The starting design is a nanobody that sits against a helical surface of an ABC transporter Uup C-terminal domain-containing protein from Anaerolineae, possibly one domain of that protein. All structures and binding effects here are predictions from modelled interfaces, not measurements.

Target: MADKSSDSYDKVRLYRELVLKYEEIDAEIDALIMAVSGAPDKLSSTERDRYRELARRRDELQNEMRWLEQQLMGEDDPDKTE

Starting nanobody: QVQLQESGGGLVQAGGSLRLSCAASGYTSSILLMGWYRQAPGKEREFVAAIVGKSLTDYADSVKGRFTISRDNAKNTVYLQMNSLKPEDTAVYYCAAYVVGGNRYAYWGQGTQVTVSS

Structure prediction before any mutation:
Amino acid sequence: MADKSSDSYDKVRLYRELVLKYEEIDAEIDALIMAVSGAPDKLSSTERDRYRELARRRDELQNEMRWLEQQLMGEDDPDKTE
Amino acid sequence: QVQLQESGGGLVQAGGSLRLSCAASGYTSSILLMGWYRQAPGKEREFVAAIVGKSLTDYADSVKGRFTISRDNAKNTVYLQMNSLKPEDTAVYYCAAYVVGGNRYAYWGQGTQVTVSS
Repeated sequence: MADKSSDSYDKVRLYRELVLKYEEIDAEIDALIMAVSGAPDKLSSTERDRYRELARRRDELQNEMRWLEQQLMGEDDPDKTE
Repeated sequence: QVQLQESGGGLVQAGGSLRLSCAASGYTSSILLMGWYRQAPGKEREFVAAIVGKSLTDYADSVKGRFTISRDNAKNTVYLQMNSLKPEDTAVYYCAAYVVGGNRYAYWGQGTQVTVSS
């Protein structure tokens, strides 16, 4: 079961989906900061809570992406790195 | 910065074949994944195919068995062999590169038109 091609296929698909989600969250953080002219200390309490939640979610995605990068780089290069 | 240049698009009859190419230049050592997306008029961009390294591939269900993605030994050019083309494959095809490191940027080419006539 695990050696059917779906496992490698699933990792590539998951990685590209996570990249798009990461970029989406990063754009939302940028929009939040730009609404206060790039001055994060001017965020309201509610806006600061939203920023923290977005940043937490982005960190979680980044951790997943870093793990997948290691799996993908190690599995698919029979000549190893360049 | 990574720059991507697509080529190989054109007009073809249903059942025919085309081969798209995408050459990456610039800061290419950090590219993990290269791939193809497509966008038909009035529709959202959709995933077509991706490759990591030399042989780790992923395909949309709608193109499996008909399209093949490959990458040359220089690692900076990706190809999409499109066989058994159908009118619904008509779209602008975009090359994409996903980079690693501190940046999680996707880079996109300008697109190449593929038109499949019935």

Numbering is sequential along each chain, and every substitution is in the nanobody. In CDR1, Leu32 lies against target Tyr15, Glu69, Leu72 and Met73. In CDR2, Leu56 covers target Ser8, Val12 and Asp76, residues 53 to 55 hydrogen-bond to that aspartate, and Asp58 forms a salt bridge with target Arg16. In CDR3, Tyr98 rests on target Tyr15, Arg16 and Val19.

## Mutant 1

Problem: Is L56S expected to increase affinity for the target?

Solution: No, a decrease is expected. Leucine covers target Ser8, Val12 and Asp76, whereas the serine mutant cannot be placed reliably. A short polar side chain probably leaves this patch uncovered.

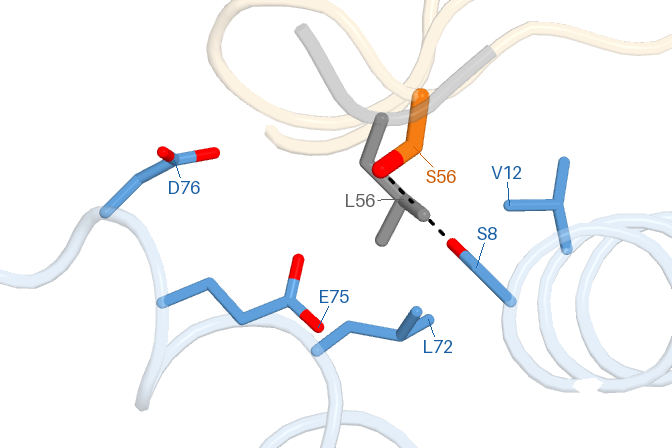
L56S beside target Ser8, Val12 and Asp76, with the old side chain gray, the new one orange and target residues blue. These views use one predicted model apiece and draw its polar contacts as dashes; the text goes by what most predictions agree on, which may be fewer bonds.

## Mutant 2

Problem: Is D58I predicted to help, hurt or be neutral?

Solution: It hurts in the model. Aspartate contacts target Tyr9 and pairs with Arg16; with isoleucine, no convincing complex emerges. Losing the complementary charge is the likely cause.

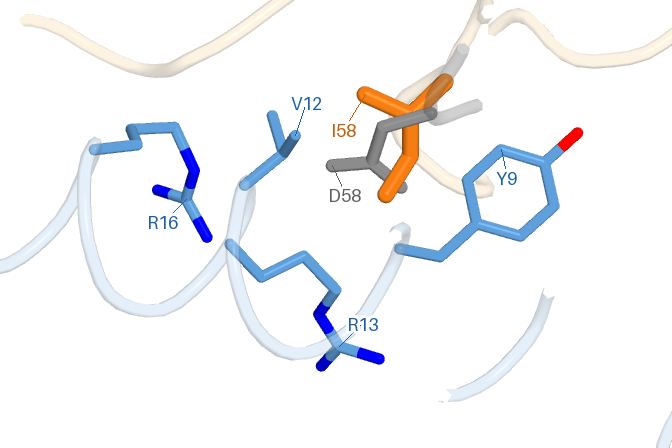
D58I near target Tyr9 and Arg16.

## Mutant 3

Problem: What binding outcome is expected for L56G relative to the best design so far?

Solution: Binding is likely impaired. Glycine removes the side chain covering target Val12, and the pose becomes uncertain. As with serine, the missing nonpolar bulk seems to matter.

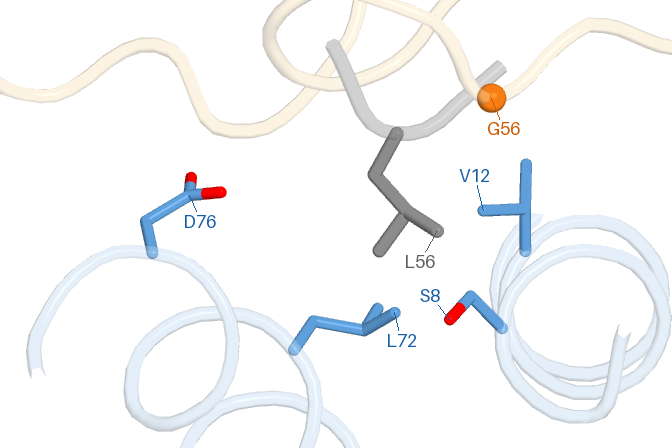
L56G near target Ser8, Val12 and Asp76.

## Mutant 4

Problem: Is predicted binding preserved, improved or reduced following S55V and N103T?

Solution: It is improved, and both are carried forward. Val55 gives up serine's hydrogen bonds to target Asp76, while Thr103 grazes target Tyr22 where asparagine had no stable contact. Elsewhere, framework Tyr37 and CDR3 Tyr98 reach target Leu20, and Leu56 meets target Glu75. This added packing may outweigh the lost bonds, but neither substitution can be credited alone.

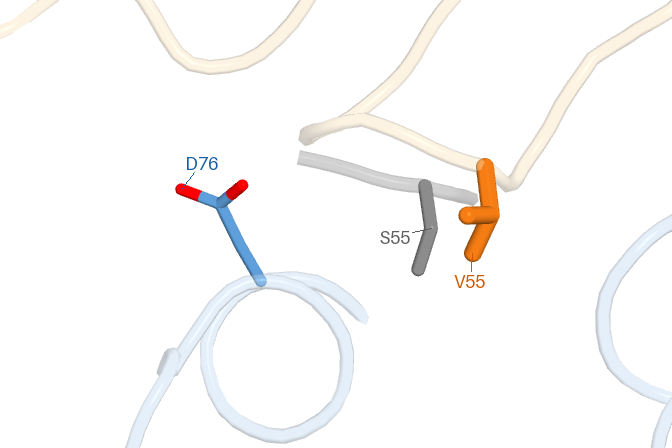
S55V beside target Asp76.

## Mutant 5

Problem: Are L33V and Y105K expected to increase affinity?

Solution: No, a large decrease is expected. Leu33 in CDR1 only brushes the target, but Tyr105 in CDR3 lies against target Tyr22 and Met65 and hydrogen-bonds to Glu23 and Gln62. The mutant has no dependable pose. Lysine may suit that partly nonpolar patch poorly, though Val33 could contribute.

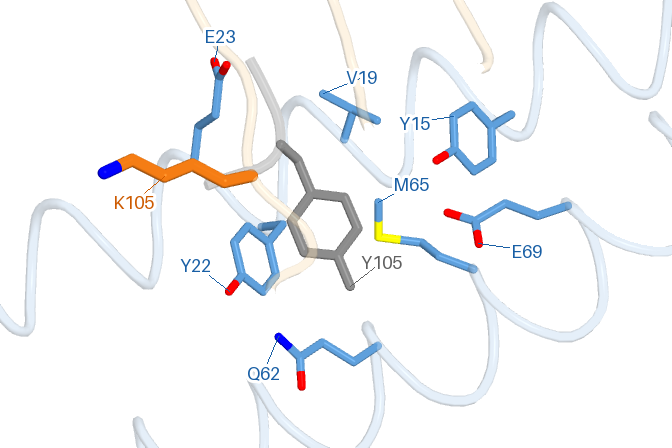
Y105K among target Tyr22, Glu23, Gln62 and Met65.

## Mutant 6

Problem: How does R104K rate in the model: helpful, harmful or neutral?

Solution: It is predicted to help and joins the best design so far. Arginine skims target Glu23, lysine holds no lasting contact, and Leu56 loses touch with target Glu75. These contacts do not explain the gain.

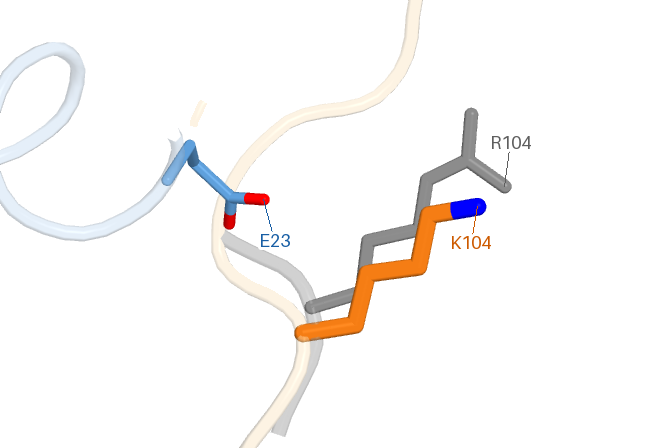
R104K near target Glu23.

## Mutant 7

Problem: How is Y105V expected to compare with the best design so far?

Solution: Binding is likely impaired. Valine keeps tyrosine's contacts with target Tyr22 and Met65 and adds Val19, but loses the packing and hydrogen bond with Gln62. That loss may account for the decline.

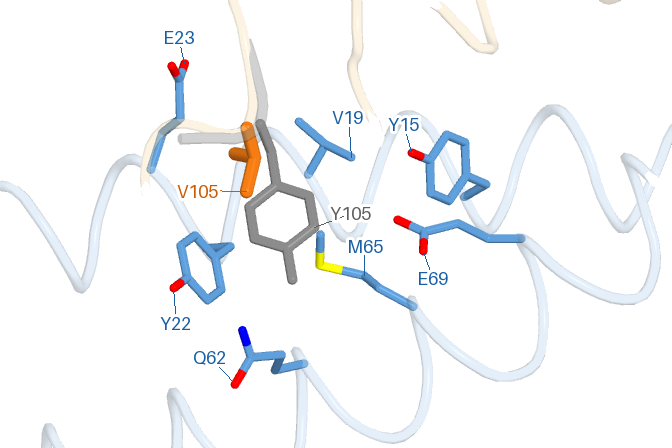
Y105V among target Val19, Tyr22, Gln62 and Met65.

## Mutant 8

Problem: Do Y98F and Y105V together preserve, improve or reduce predicted binding?

Solution: They improve it, and both are kept. Val105 again trades target Gln62 for Val19, while Phe98 covers target Tyr15, Arg16 and Val19 just as tyrosine does. Since Y105V alone is unfavorable, Y98F makes the difference in this background. Perhaps dropping the hydroxyl spares the cost of burying an unpaired polar group.

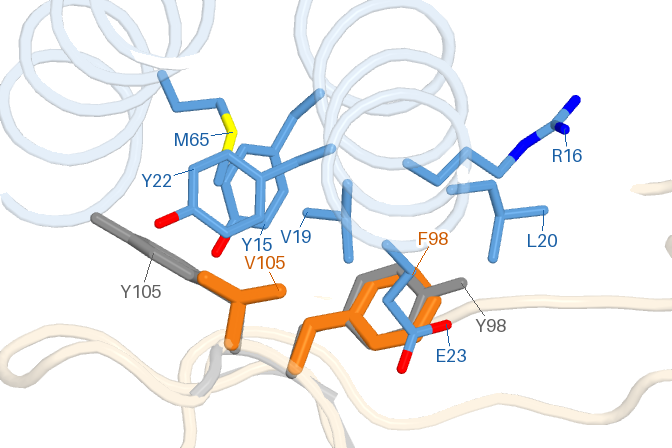
Y98F and Y105V facing target Tyr15, Arg16, Val19, Tyr22 and Met65.

## Mutant 9

Problem: Should we expect higher affinity from L32T and D58Y?

Solution: No, a steep drop is expected. Threonine shortens the side chain that meets target Tyr15, Glu69 and Leu72, and tyrosine removes the charge paired with target Arg16. The model finds no trustworthy arrangement, and either change could be responsible.

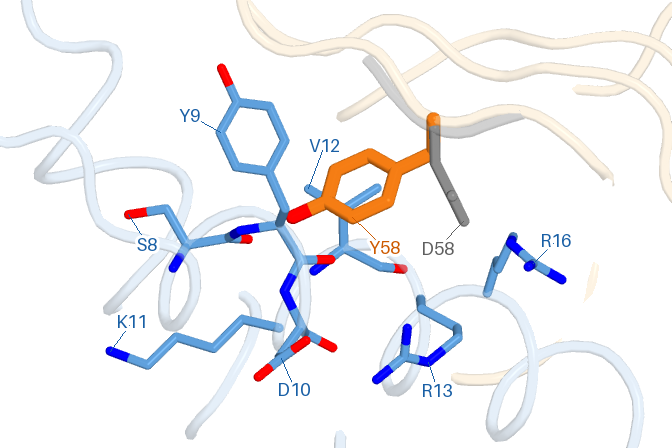
D58Y, laid onto the earlier design's pose, near target Tyr9 and Arg16.

## Mutant 10

Problem: Are F98L and A106S predicted to help, hurt or be neutral?

Solution: The pair hurts in the model. Leu98 still touches target Tyr15, Arg16 and Val19, and Ser106 replaces alanine's packing on target Glu23 with a hydrogen bond. The contacts offer no clear explanation, although leucine may fill the site less well than a flat ring.

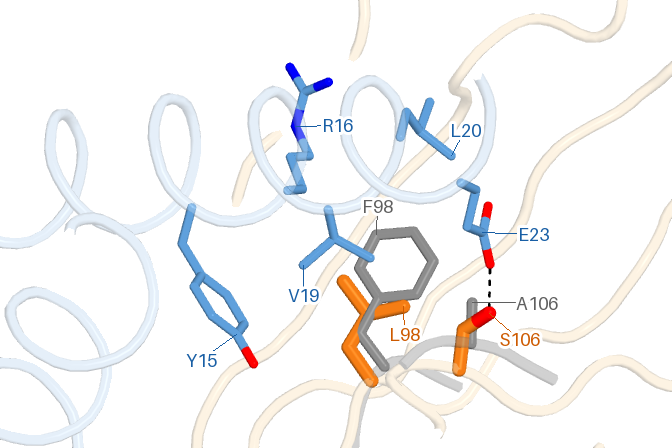
F98L and A106S beside target Tyr15, Arg16, Val19 and Glu23.

## Mutant 11

Problem: What is expected of L32Y and T57W relative to the best design so far?

Solution: Binding is likely severely impaired. Leu32 nestles against target Tyr15, Glu69 and Leu72, and Thr57 in CDR2 lightly touches target Tyr9. With two large rings in their place, the pose is unresolved, possibly because of crowding.

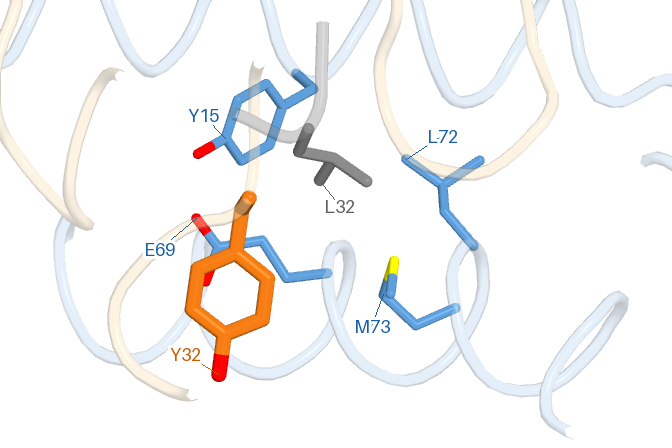
L32Y near target Tyr15, Glu69 and Leu72.

## Mutant 12

Problem: Is predicted binding preserved, improved or reduced following L32V and L33I?

Solution: It is greatly reduced. Val32 keeps target Tyr15 and Glu69 but exchanges Leu72 for Met73, while Ile33 retains target Tyr15. Target Arg13 now meets the nanobody's Asp58 and comes close to its like-charged Lys64. Altered packing and repulsion may both contribute.

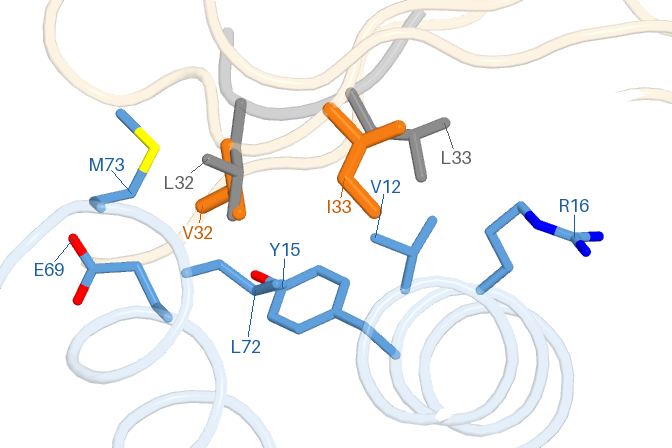
L32V and L33I near target Tyr15, Glu69, Leu72 and Met73.

## Mutant 13

Problem: Are L56H and D58G expected to raise affinity?

Solution: No, a large decrease is expected. Histidine puts a polar ring where leucine covers target Ser8, Tyr9 and Val12, and glycine abolishes the salt bridge to target Arg16. No reliable complex results, consistent with the single substitutions at both positions.

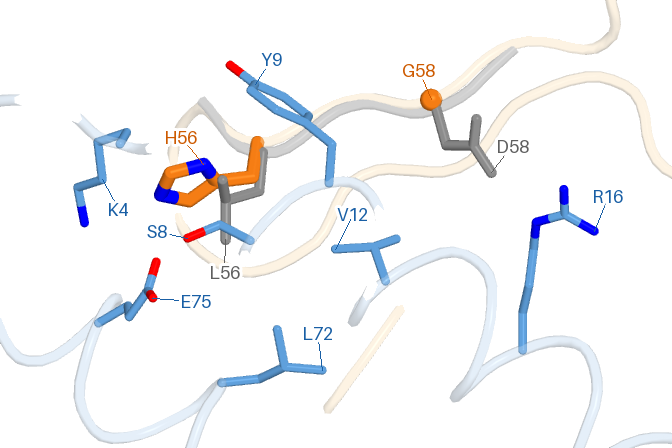
L56H and D58G, laid onto the earlier design's pose, near target Ser8, Tyr9, Val12 and Arg16.

## Mutant 14

Problem: How do G53Y and T103I rate in the model: helpful, harmful or neutral?

Solution: They are predicted to be about neutral and are not kept. Where glycine only grazes target Asp76, Tyr53 spreads over Met73, Asp76, Asp77 and Pro78, and the backbones of Tyr53 and Lys54 hydrogen-bond to that same Asp76. Ile103, like threonine, skims target Tyr22. The extra contacts may add little because they extend onto the target's acidic, possibly mobile tail.

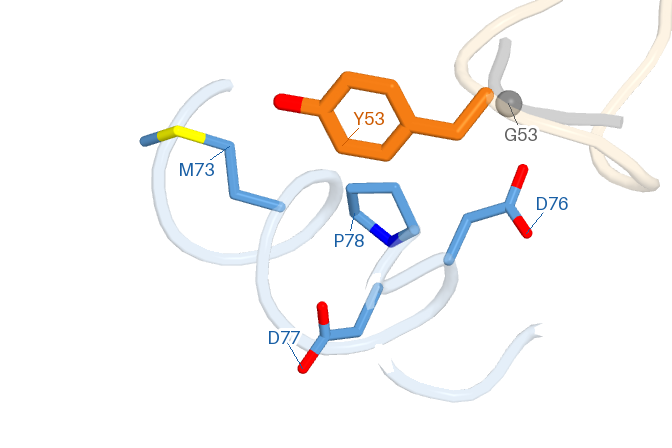
G53Y against target Met73, Asp76, Asp77 and Pro78.

## Mutant 15

Problem: How are L32G and T57L expected to compare with the best design so far?

Solution: Binding is likely much weaker. Glycine strips away the side chain touching target Tyr15, Glu69 and Leu72, while leucine enlarges a residue that just reaches target Tyr9. The placement becomes uncertain. Lost packing at position 32 is a plausible cause, but is not tested alone.

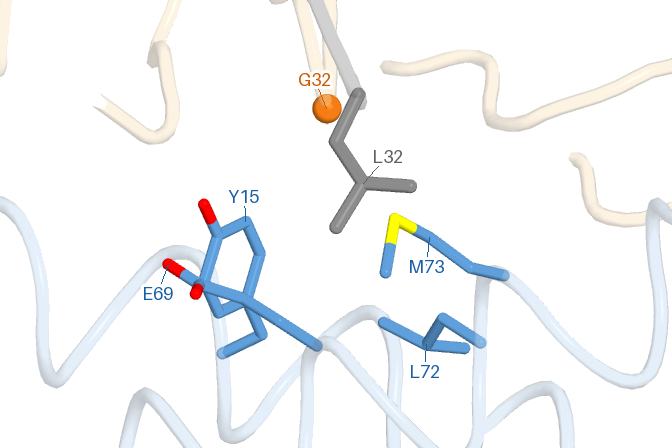
L32G, laid onto the earlier design's pose, near target Tyr15, Glu69 and Leu72.

## Mutant 16

Problem: Do L56S and V105W preserve, improve or reduce predicted binding?

Solution: They reduce it sharply. Trp105 keeps valine's contacts, adds target Gln62 and hydrogen-bonds to target Glu69. Phe98 and Trp108 also gain packing on target Leu20 and Glu23, respectively. However, Ser56 loses leucine's hold on target Ser8, Tyr9 and Val12, merely brushing Val12 and Glu75. L56S is unfavorable alone, making it the likelier cause.

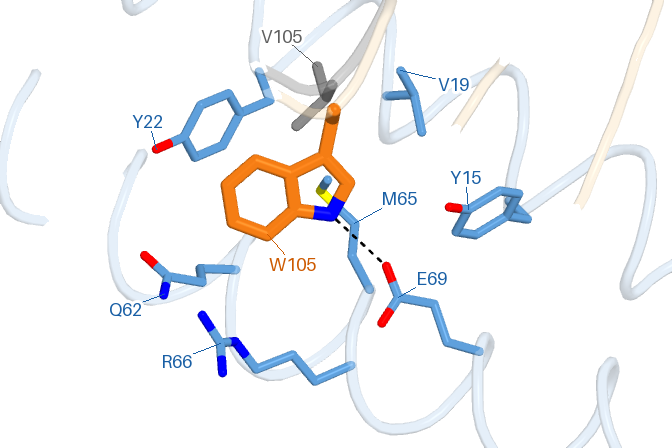
V105W among target Val19, Tyr22, Gln62, Met65 and Glu69.

## Mutant 17

Problem: Is an increase in affinity expected from L32Y and G102E?

Solution: No, a large decrease is expected. Tyrosine replaces the leucine against target Tyr15, Glu69 and Leu72, and glutamate adds charge where CDR3 glycine skims target Gln62. The model cannot settle on a pose. Both mutants carrying L32Y fare badly, suggesting a poor fit, though each has a second substitution.

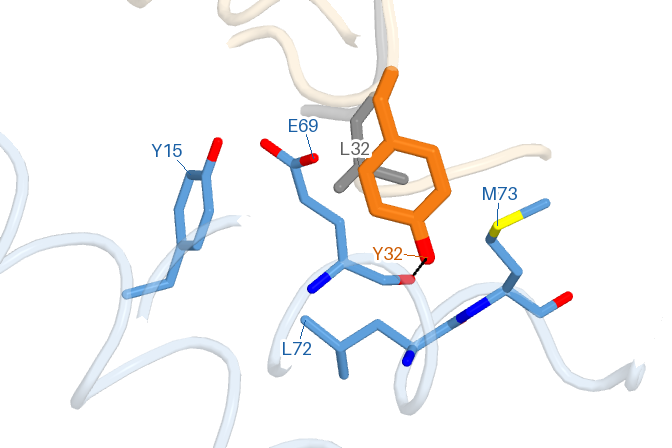
L32Y beside target Tyr15, Glu69, Leu72 and Met73.

## What the predictions favor

The best design overall is mutant 8, carrying S55V, Y98F, N103T, R104K and Y105V. It is predicted to bind far better than the start, with a confidently modelled interface.

Final nanobody: QVQLQESGGGLVQAGGSLRLSCAASGYTSSILLMGWYRQAPGKEREFVAAIVGKVLTDYADSVKGRFTISRDNAKNTVYLQMNSLKPEDTAVYYCAAFVVGGTKVAYWGQGTQVTVSS

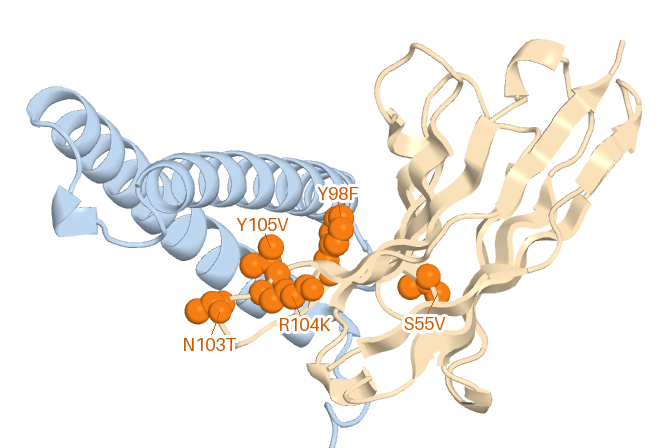
The final complex, with the target pale blue, the nanobody pale orange and side chains that differ from the start as orange spheres.

The predictions favor nonpolar side chains fitted to the target's helices, with one well-placed charge: Leu56 over target Ser8, Tyr9 and Val12, and Asp58 paired with target Arg16. Leu32 also appears to need its shape against target Tyr15, Glu69 and Leu72, although that evidence comes entirely from paired substitutions.

In CDR3, they favor Phe98 on target Tyr15, Arg16 and Val19, with Val105 on target Val19, Tyr22 and Met65; that valine is supported only alongside Phe98. Framework Tyr37 and Trp108 extend the interface over target Leu20.

They argue against shrinking position 56 or making it polar, removing the charge at 58, and replacing leucine at 32. Extra hydrogen bonds or contacts around target Asp76 bring no evident predicted gain.